The target was ATP synthase subunit delta from Bacteroidota.

Target sequence: MSSFRLASRYSKSLLELAQEHNALETVYTEVLGIHALVVASKELKLFLKSPIILPDKKLSVLKKLFDGKVSELTYKFLELLVKKGRETYLPEITAAFIEQYKALKHITTVTLTSATKLDTATVETIVSTLKKQANLATIDLNEVVDESLIGGFILQYGDKQVDASVSRSLQHLSNAVIDDSYVKKY

Starting nanobody (VHH), numbered sequentially like the target: QVQLVESGGGLVQPGGSLRLSCAASGSFFSFRAHGWYRQAPGKQRELVAHITSGGSTRYADSVKGRFTISRDNAKNTVYLQMNSLKPEDTAVYYCNENKGPGGSFIYDSNGELTSWGQGTQVTVSS

The predicted pose of the binder on its target:
Amino acid sequence: MSSFRLASRYSKSLLELAQEHNALETVYTEVLGIHALVVASKELKLFLKSPIILPDKKLSVLKKLFDGKVSELTYKFLELLVKKGRETYLPEITAAFIEQYKALKHITTVTLTSATKLDTATVETIVSTLKKQANLATIDLNEVVDESLIGGFILQYGDKQVDASVSRSLQHLSNAVIDDSYVKKY
Amino acid sequence: QVQLVESGGGLVQPGGSLRLSCAASGSFFSFRAHGWYRQAPGKQRELVAHITSGGSTRYADSVKGRFTISRDNAKNTVYLQMNSLKPEDTAVYYCNENKGPGGSFIYDSNGELTSWGQGTQVTVSS
Repeated sequence: MSSFRLASRYSKSLLELAQEHNALETVYTEVLGIHALVVASKELKLFLKSPIILPDKKLSVLKKLFDGKVSELTYKFLELLVKKGRETYLPEITAAFIEQYKALKHITTVTLTSATKLDTATVETIVSTLKKQANLATIDLNEVVDESLIGGFILQYGDKQVDASVSRSLQHLSNAVIDDSYVKKY
Repeated sequence: QVQLVESGGGLVQPGGSLRLSCAASGSFFSFRAHGWYRQAPGKQRELVAHITSGGSTRYADSVKGRFTISRDNAKNTVYLQMNSLKPEDTAVYYCNENKGPGGSFIYDSNGELTSWGQGTQVTVSS
């Protein structure tokens, strides 16, 4: 709980600083790289959490890991985290920055689950319909194939869900007492 | 500011092949998604193919099996290999680069997160 709030505060500070210096896209790209590394490496996470390793050593390792990929702004932020003893929260801080960047750019993640990969015309129709009906400007589409669906698709975004699966349609059809109208509609 | 320059267009007979290239400026190429779109006279611009930073692809149904999108991070270049060309493939082809989170391809109505090239003409005629 408190680590989540702390991470959000540091992430917001970095976001605002990056905007002020016209460096938002540079810092975002660097944060993506830092996040990917700290998430994938248990050794790096343990290193950052160590109370025995001196701050200068932690800074030296972080600089070596990101040499040539980190702007002065991002490096000074990492230095601040180490000086404040907050480097142990680097995974959470970078994750919060990515989420805050998505919010700033009004990027909506939409998960589209289907039994088999949908054709491109269908995907584009779904996307255009969501943009109009849900008033979404920018959609990050996450496609998931779930063979346990008989057919159709499920859309999820924010706290909303649209279930257009065949399993749902078959349940509705059995309640309506009809033999094949589901298959014959135009 | 990212600049995208398409090349490789031209005149080709039906059944022929062309390879389009899109050279991107800047240092963020490997973290971003890219796409190819086309626009025939009097028609709306339509998706041809896109590729995420992780290499996942999607193709228009009309080109699937004939076209291949790829990229070379060392050269900051996106390619479209077009085989078995048909007269209906005649269009101006545009590349784009978009700033999806995690290098995903985003559908960006505002255009704020998407950069476009100037286009290259492809003409398929007998």

All structures here were modelled, and every statement about binding is a prediction drawn from those models, not a measurement.

## Design 1: S109D

Predicted binding to the target after S109D was essentially unchanged. In CDR3 of the nanobody, S109 had hydrogen-bonded to target K131 and had both packed against and hydrogen-bonded to target A137. The aspartate only grazed K131, forming no salt bridge despite the opposite charges. Elsewhere, nanobody R58 lost a hydrogen bond to target T120 while nanobody L47 gained one, and such exchanges may have evened out the result. The starting sequence remained the working design.

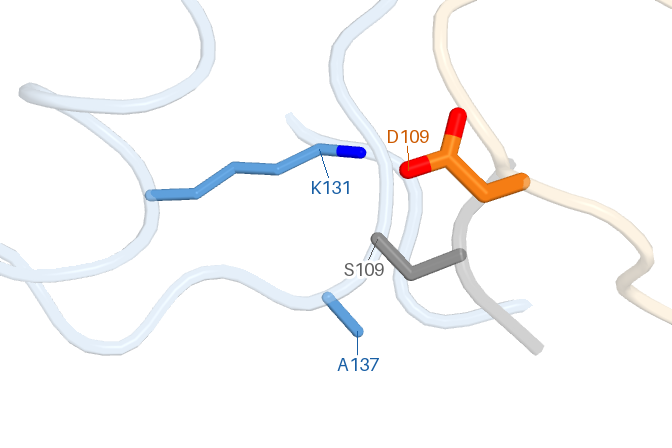
S109D near target K131 and A137, with the old side chain in gray, the new one in orange and target residues in blue. The close-ups each come from a single predicted structure, whose polar contacts are dashed; the discussion ignores those that don't recur across predictions.

## Design 2: K99Y

Relative to the working design, K99Y was likely to be highly detrimental to binding. The CDR3 lysine had made only marginal contact with target E25. The tyrosine variant could not be placed reliably on the target, so no new contacts were available to explain the result. The mutation was set aside.

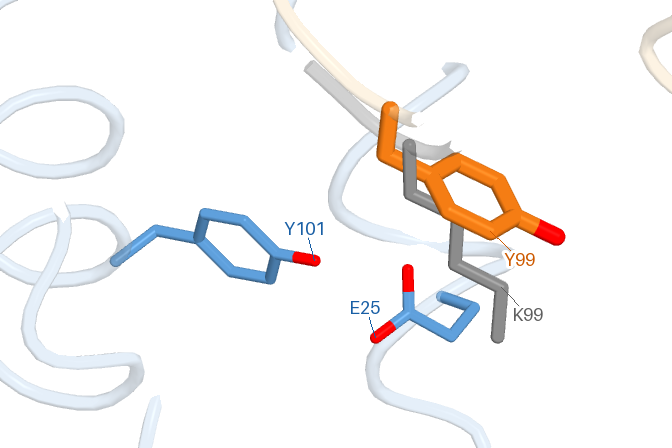
K99Y laid onto the earlier design's pose, with target E25 and Y101.

## Design 3: F105R

Introducing F105R was predicted to lower binding sharply. F105, in CDR3, had brushed the target strand at I139, D140 and L141. Arginine replaced an aromatic ring with a flexible, charged side chain, but the modelled complex was too uncertain to show why this fared poorly. Phenylalanine was retained.

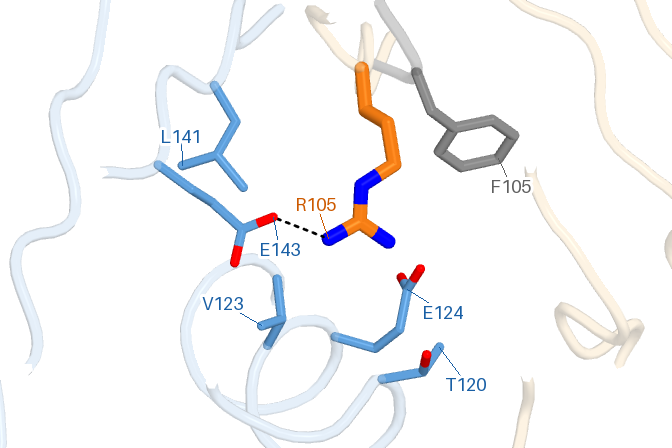
F105R with target T120, V123, E124, L141 and E143.

## Design 4: P101A

After P101A, computed binding stayed about the same. The CDR3 proline had packed against target K102 and D140. Alanine gave up that packing but formed a backbone hydrogen bond to D140, plausibly because it has the amide hydrogen that proline lacks. Nanobody F28 also gained packing on target F66, while framework residue D61 lost its hydrogen bonds to the backbone of target T120 and A121. Gains and losses appeared to cancel, and proline stayed.

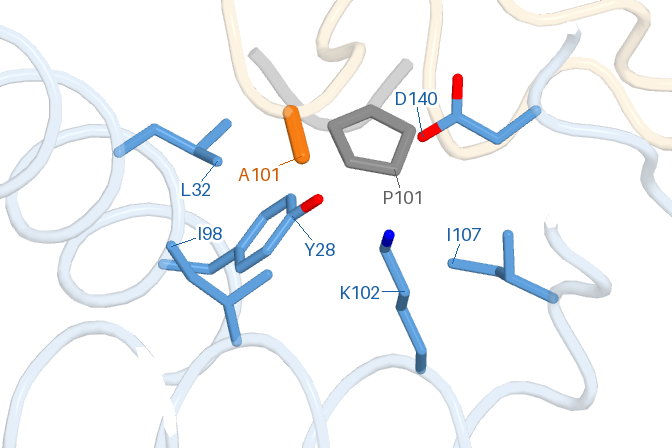
P101A with target residues including I98, K102 and D140.

## Design 5: L113E

L113E was expected to be strongly detrimental to binding compared with the working design. This CDR3 leucine had packed against target I107. A carboxylate is a poor substitute in a contact between two hydrocarbon side chains, which may account for the loss, although the variant yielded no trustworthy pose in which to check. Leucine was kept.

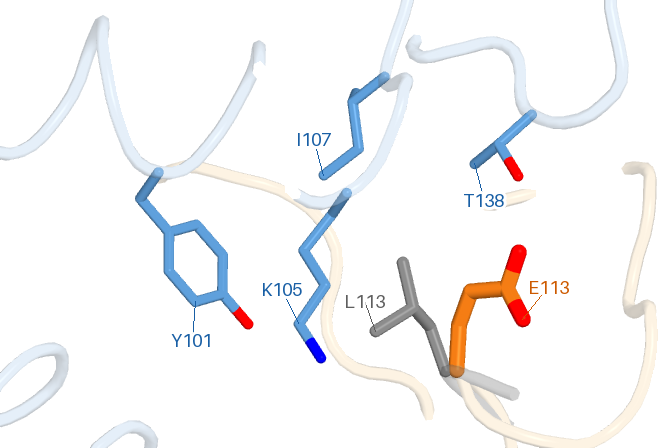
L113E laid onto the earlier design's pose, with target Y101, K105, I107 and T138.

## Design 6: D108E

Introducing D108E was predicted to raise binding. In CDR3, D108 had both hydrogen-bonded to and packed against T138, on a target strand. Glutamate, with the same charge and one more methylene group, kept the packing but lost the hydrogen bond. These contacts did not explain the improvement. The D108E variant became the working design.

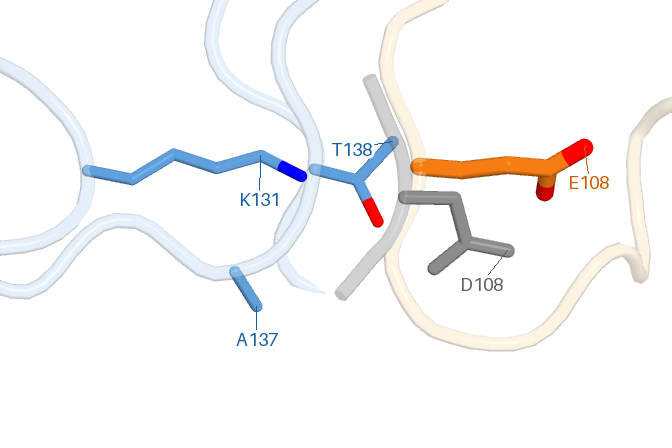
D108E with target K131, A137 and T138.

## Design 7: F105R with E108 present

Modelled binding was reduced when F105R was added to the new working design. Here F105 formed a backbone-to-backbone hydrogen bond with target L141. Arginine preserved it and added a salt bridge to target E124, while nanobody Y107 gained contacts with target E124 and I139.

The added contacts did not account for the decline. Since arginine had now fared worse in both backgrounds, one possibility was that the cost of removing water from its charge outweighed any pairing it made. The mutation was not carried forward.

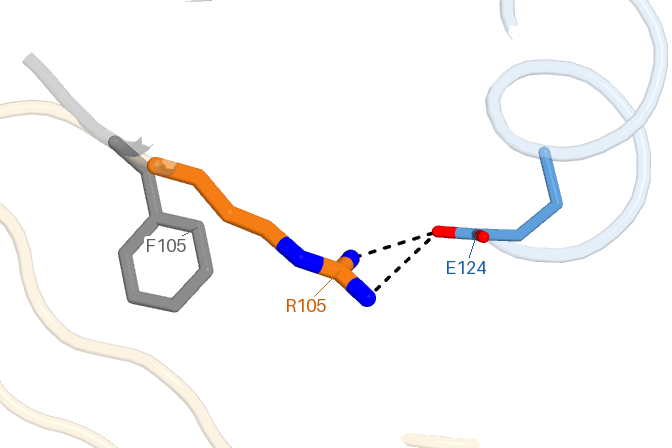
F105R with target E124.

## Design 8: S27T

S27T was likely to be neutral for binding relative to the working design. In CDR1, S27 hydrogen-bonded to the backbone of K69, in a target loop. Threonine, which also carries a hydroxyl group, kept that bond and added packing against K69. Its extra methyl group seemed to be tolerated without offering an advantage, so serine remained.

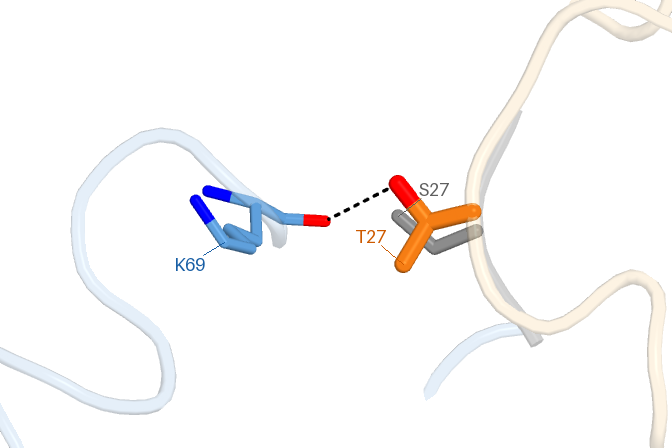
S27T with target K69.

## Design 9: K99Y with E108 present

Introducing K99Y into the D108E background was predicted to raise binding substantially. In this working design, K99 made a backbone hydrogen bond to target Y28 and packed against target T29, both in a helix. Tyrosine made the same two contacts, so the visible changes lay elsewhere. Nanobody S27, I106 and E112 gained packing on target K69, I107 and E25, respectively. Meanwhile, nanobody F28, E108 and L113 lost packing on target E30, T138 and I107.

The rigid ring may have helped seat CDR3 against the helix, though the contacts did not establish this. The same mutation had fared very poorly in Design 2, showing how much a prediction could depend on the rest of the sequence. D108E+K99Y became the working design.

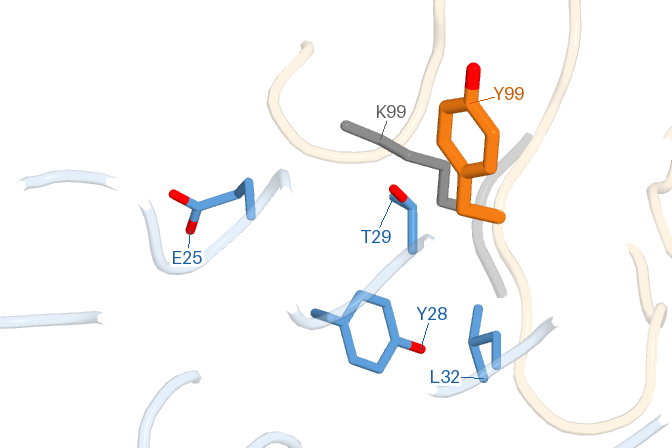
K99Y with target E25, Y28, T29 and L32.

## Design 10: R32L

Predicted binding after R32L was greatly reduced. In CDR1, R32 had packed against target T29 and hydrogen-bonded to its backbone. Leucine, shorter and without a polar group, made no persistent contact with the target, and nanobody D61 also lost its hydrogen bond to the backbone of target T120. The position seemed to need enough reach to meet the helix. Arginine was retained.

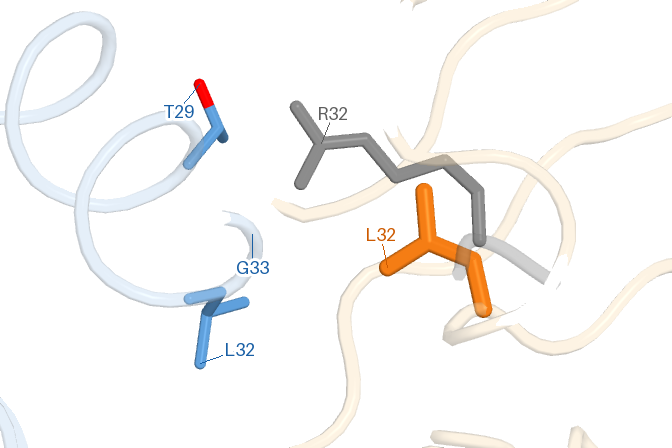
R32L with target T29, L32 and G33.

## Design 11: R32F

Against the working design, R32F was expected to be detrimental to binding. Phenylalanine kept arginine's packing on target T29 and extended it to target L32, while nanobody L113 regained contact with target I107. The ring, however, could not supply the hydrogen bond to the T29 backbone. Its packing may explain why the loss was smaller than with leucine, but the mutation was still dropped.

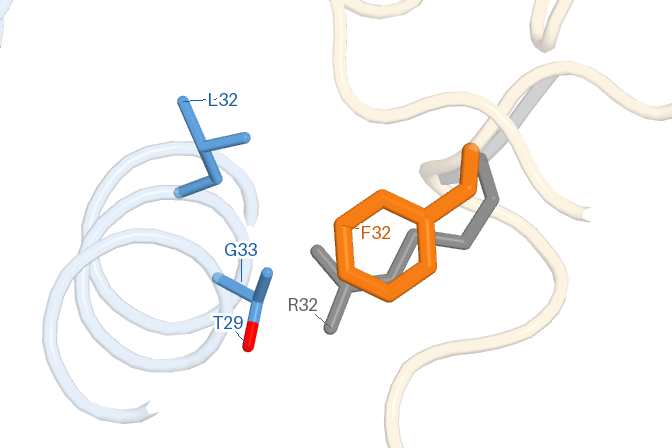
R32F with target T29, L32 and G33.

## Design 12: Y99S

Introducing Y99S was predicted to lower binding greatly. Serine preserved the backbone hydrogen bond to target Y28 but no longer packed against target T29. Nanobody E112 also lost its packing on target E25, although E108 recovered contact with target T138.

Lysine, tyrosine and serine had all made the backbone bond in this background, so it could not distinguish them. Side-chain bulk probably mattered, with the aromatic ring serving better than the flexible lysine. Tyrosine stayed.

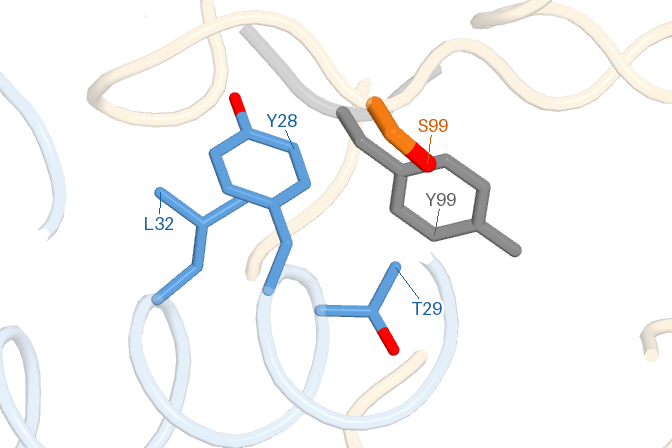
Y99S with target Y28, T29 and L32.

## Design 13: F28I

Computed binding after F28I was much weaker. In CDR1, F28 had packed against target G33, F66 and V70. Because glycine has no side chain, G33 plausibly left room for a flat ring to lie close to the helix. The smaller, branched isoleucine contacted target T29 and E30 instead.

Other contacts shifted too. Nanobody F31 picked up target G33, but R32 lost its hydrogen bond to target T29, and L113 exchanged target Y28 for I107. Hydrophobic character alone appeared insufficient at this position, and phenylalanine was kept.

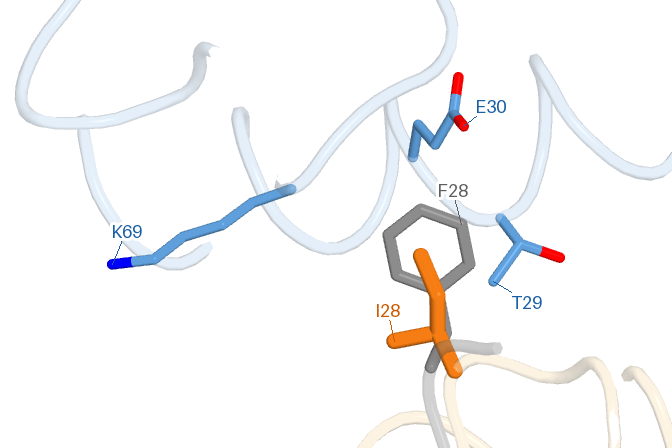
F28I with the old binder laid onto the new pose, showing target T29, E30 and K69.

## Design 14: Y59W

Y59W was likely, relative to the working design, to be neutral for binding. This CDR2 residue hydrogen-bonded to target T120 through its own backbone, and tryptophan did the same. A main-chain contact can survive a change of side chain, which probably explained why the larger ring made little difference. The working design kept tyrosine.

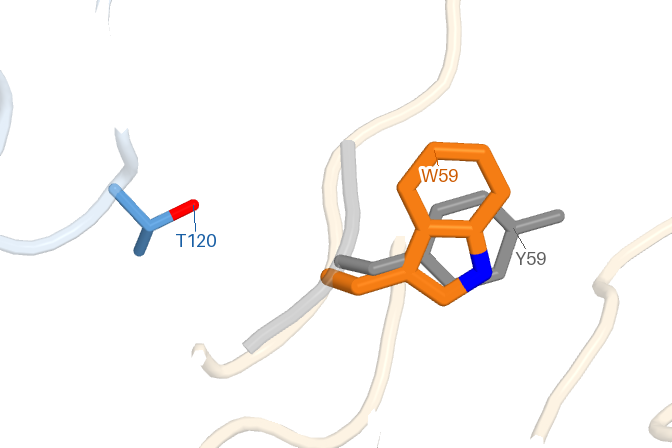
Y59W with target T120.

## Design 15: R32Y

Introducing R32Y was predicted to lower binding. Like arginine, tyrosine packed against target T29 and hydrogen-bonded to its backbone, and it also reached target L32. Nanobody L113 gained packing on target I107, while E112 lost packing on target E25.

Tyrosine supplied the hydrogen bond that phenylalanine lacked and still fell short, so that bond alone could not explain the preference for arginine. Arginine's positive charge or flexibility, which none of the three replacements matched, may have contributed. The mutation was not adopted.

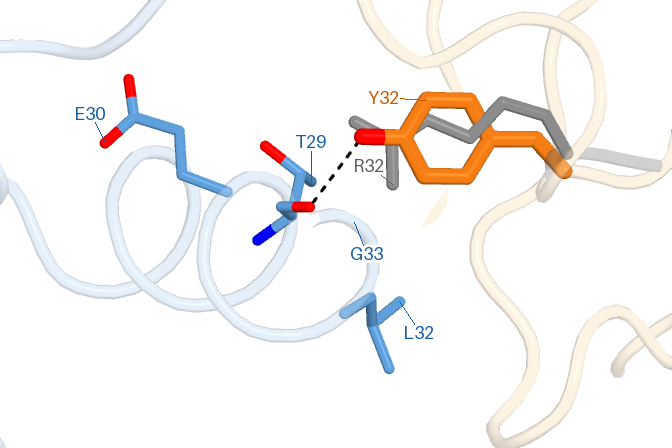
R32Y with target T29, E30, L32 and G33.

## The resulting nanobody

The best design overall was D108E+K99Y, from Design 9. It was predicted to bind far better than the starting nanobody, and its interface was modelled with confidence.

Final sequence: QVQLVESGGGLVQPGGSLRLSCAASGSFFSFRAHGWYRQAPGKQRELVAHITSGGSTRYADSVKGRFTISRDNAKNTVYLQMNSLKPEDTAVYYCNENYGPGGSFIYESNGELTSWGQGTQVTVSS

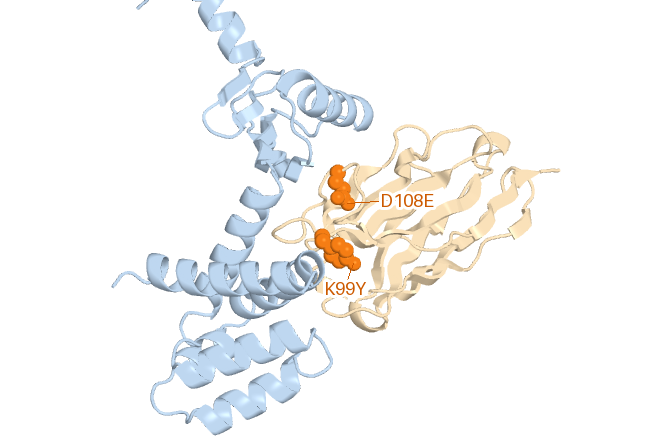
The final complex, with the target in pale blue, the nanobody in pale orange and the side chains of D108E and K99Y as orange spheres.

The predictions favored large side chains along the target helix bearing Y28, T29 and G33. These were phenylalanine at nanobody position 28, arginine at 32 and tyrosine at 99, the last only when accompanied by glutamate at 108. Leucine was preferred to glutamate at nanobody position 113, where it finally packed on target Y28 and Y101, and phenylalanine was preferred to arginine at 105.

Other contacts in the final model were never tested by mutation. Nanobody F31 packed on target A36 and L37, while S104, I106 and Y107 engaged the target strand from T138 to L141. Nanobody R58 and E112 formed salt bridges with target E143 and K105, respectively. Positions 27, 59, 101 and 109 each tolerated the one substitution tried, without a predicted gain.

The predictions argued against shrinking the side chains at nanobody positions 28 and 99, replacing R32 with leucine or an aromatic residue, and placing arginine at 105 or glutamate at 113, even where a substitution added contacts.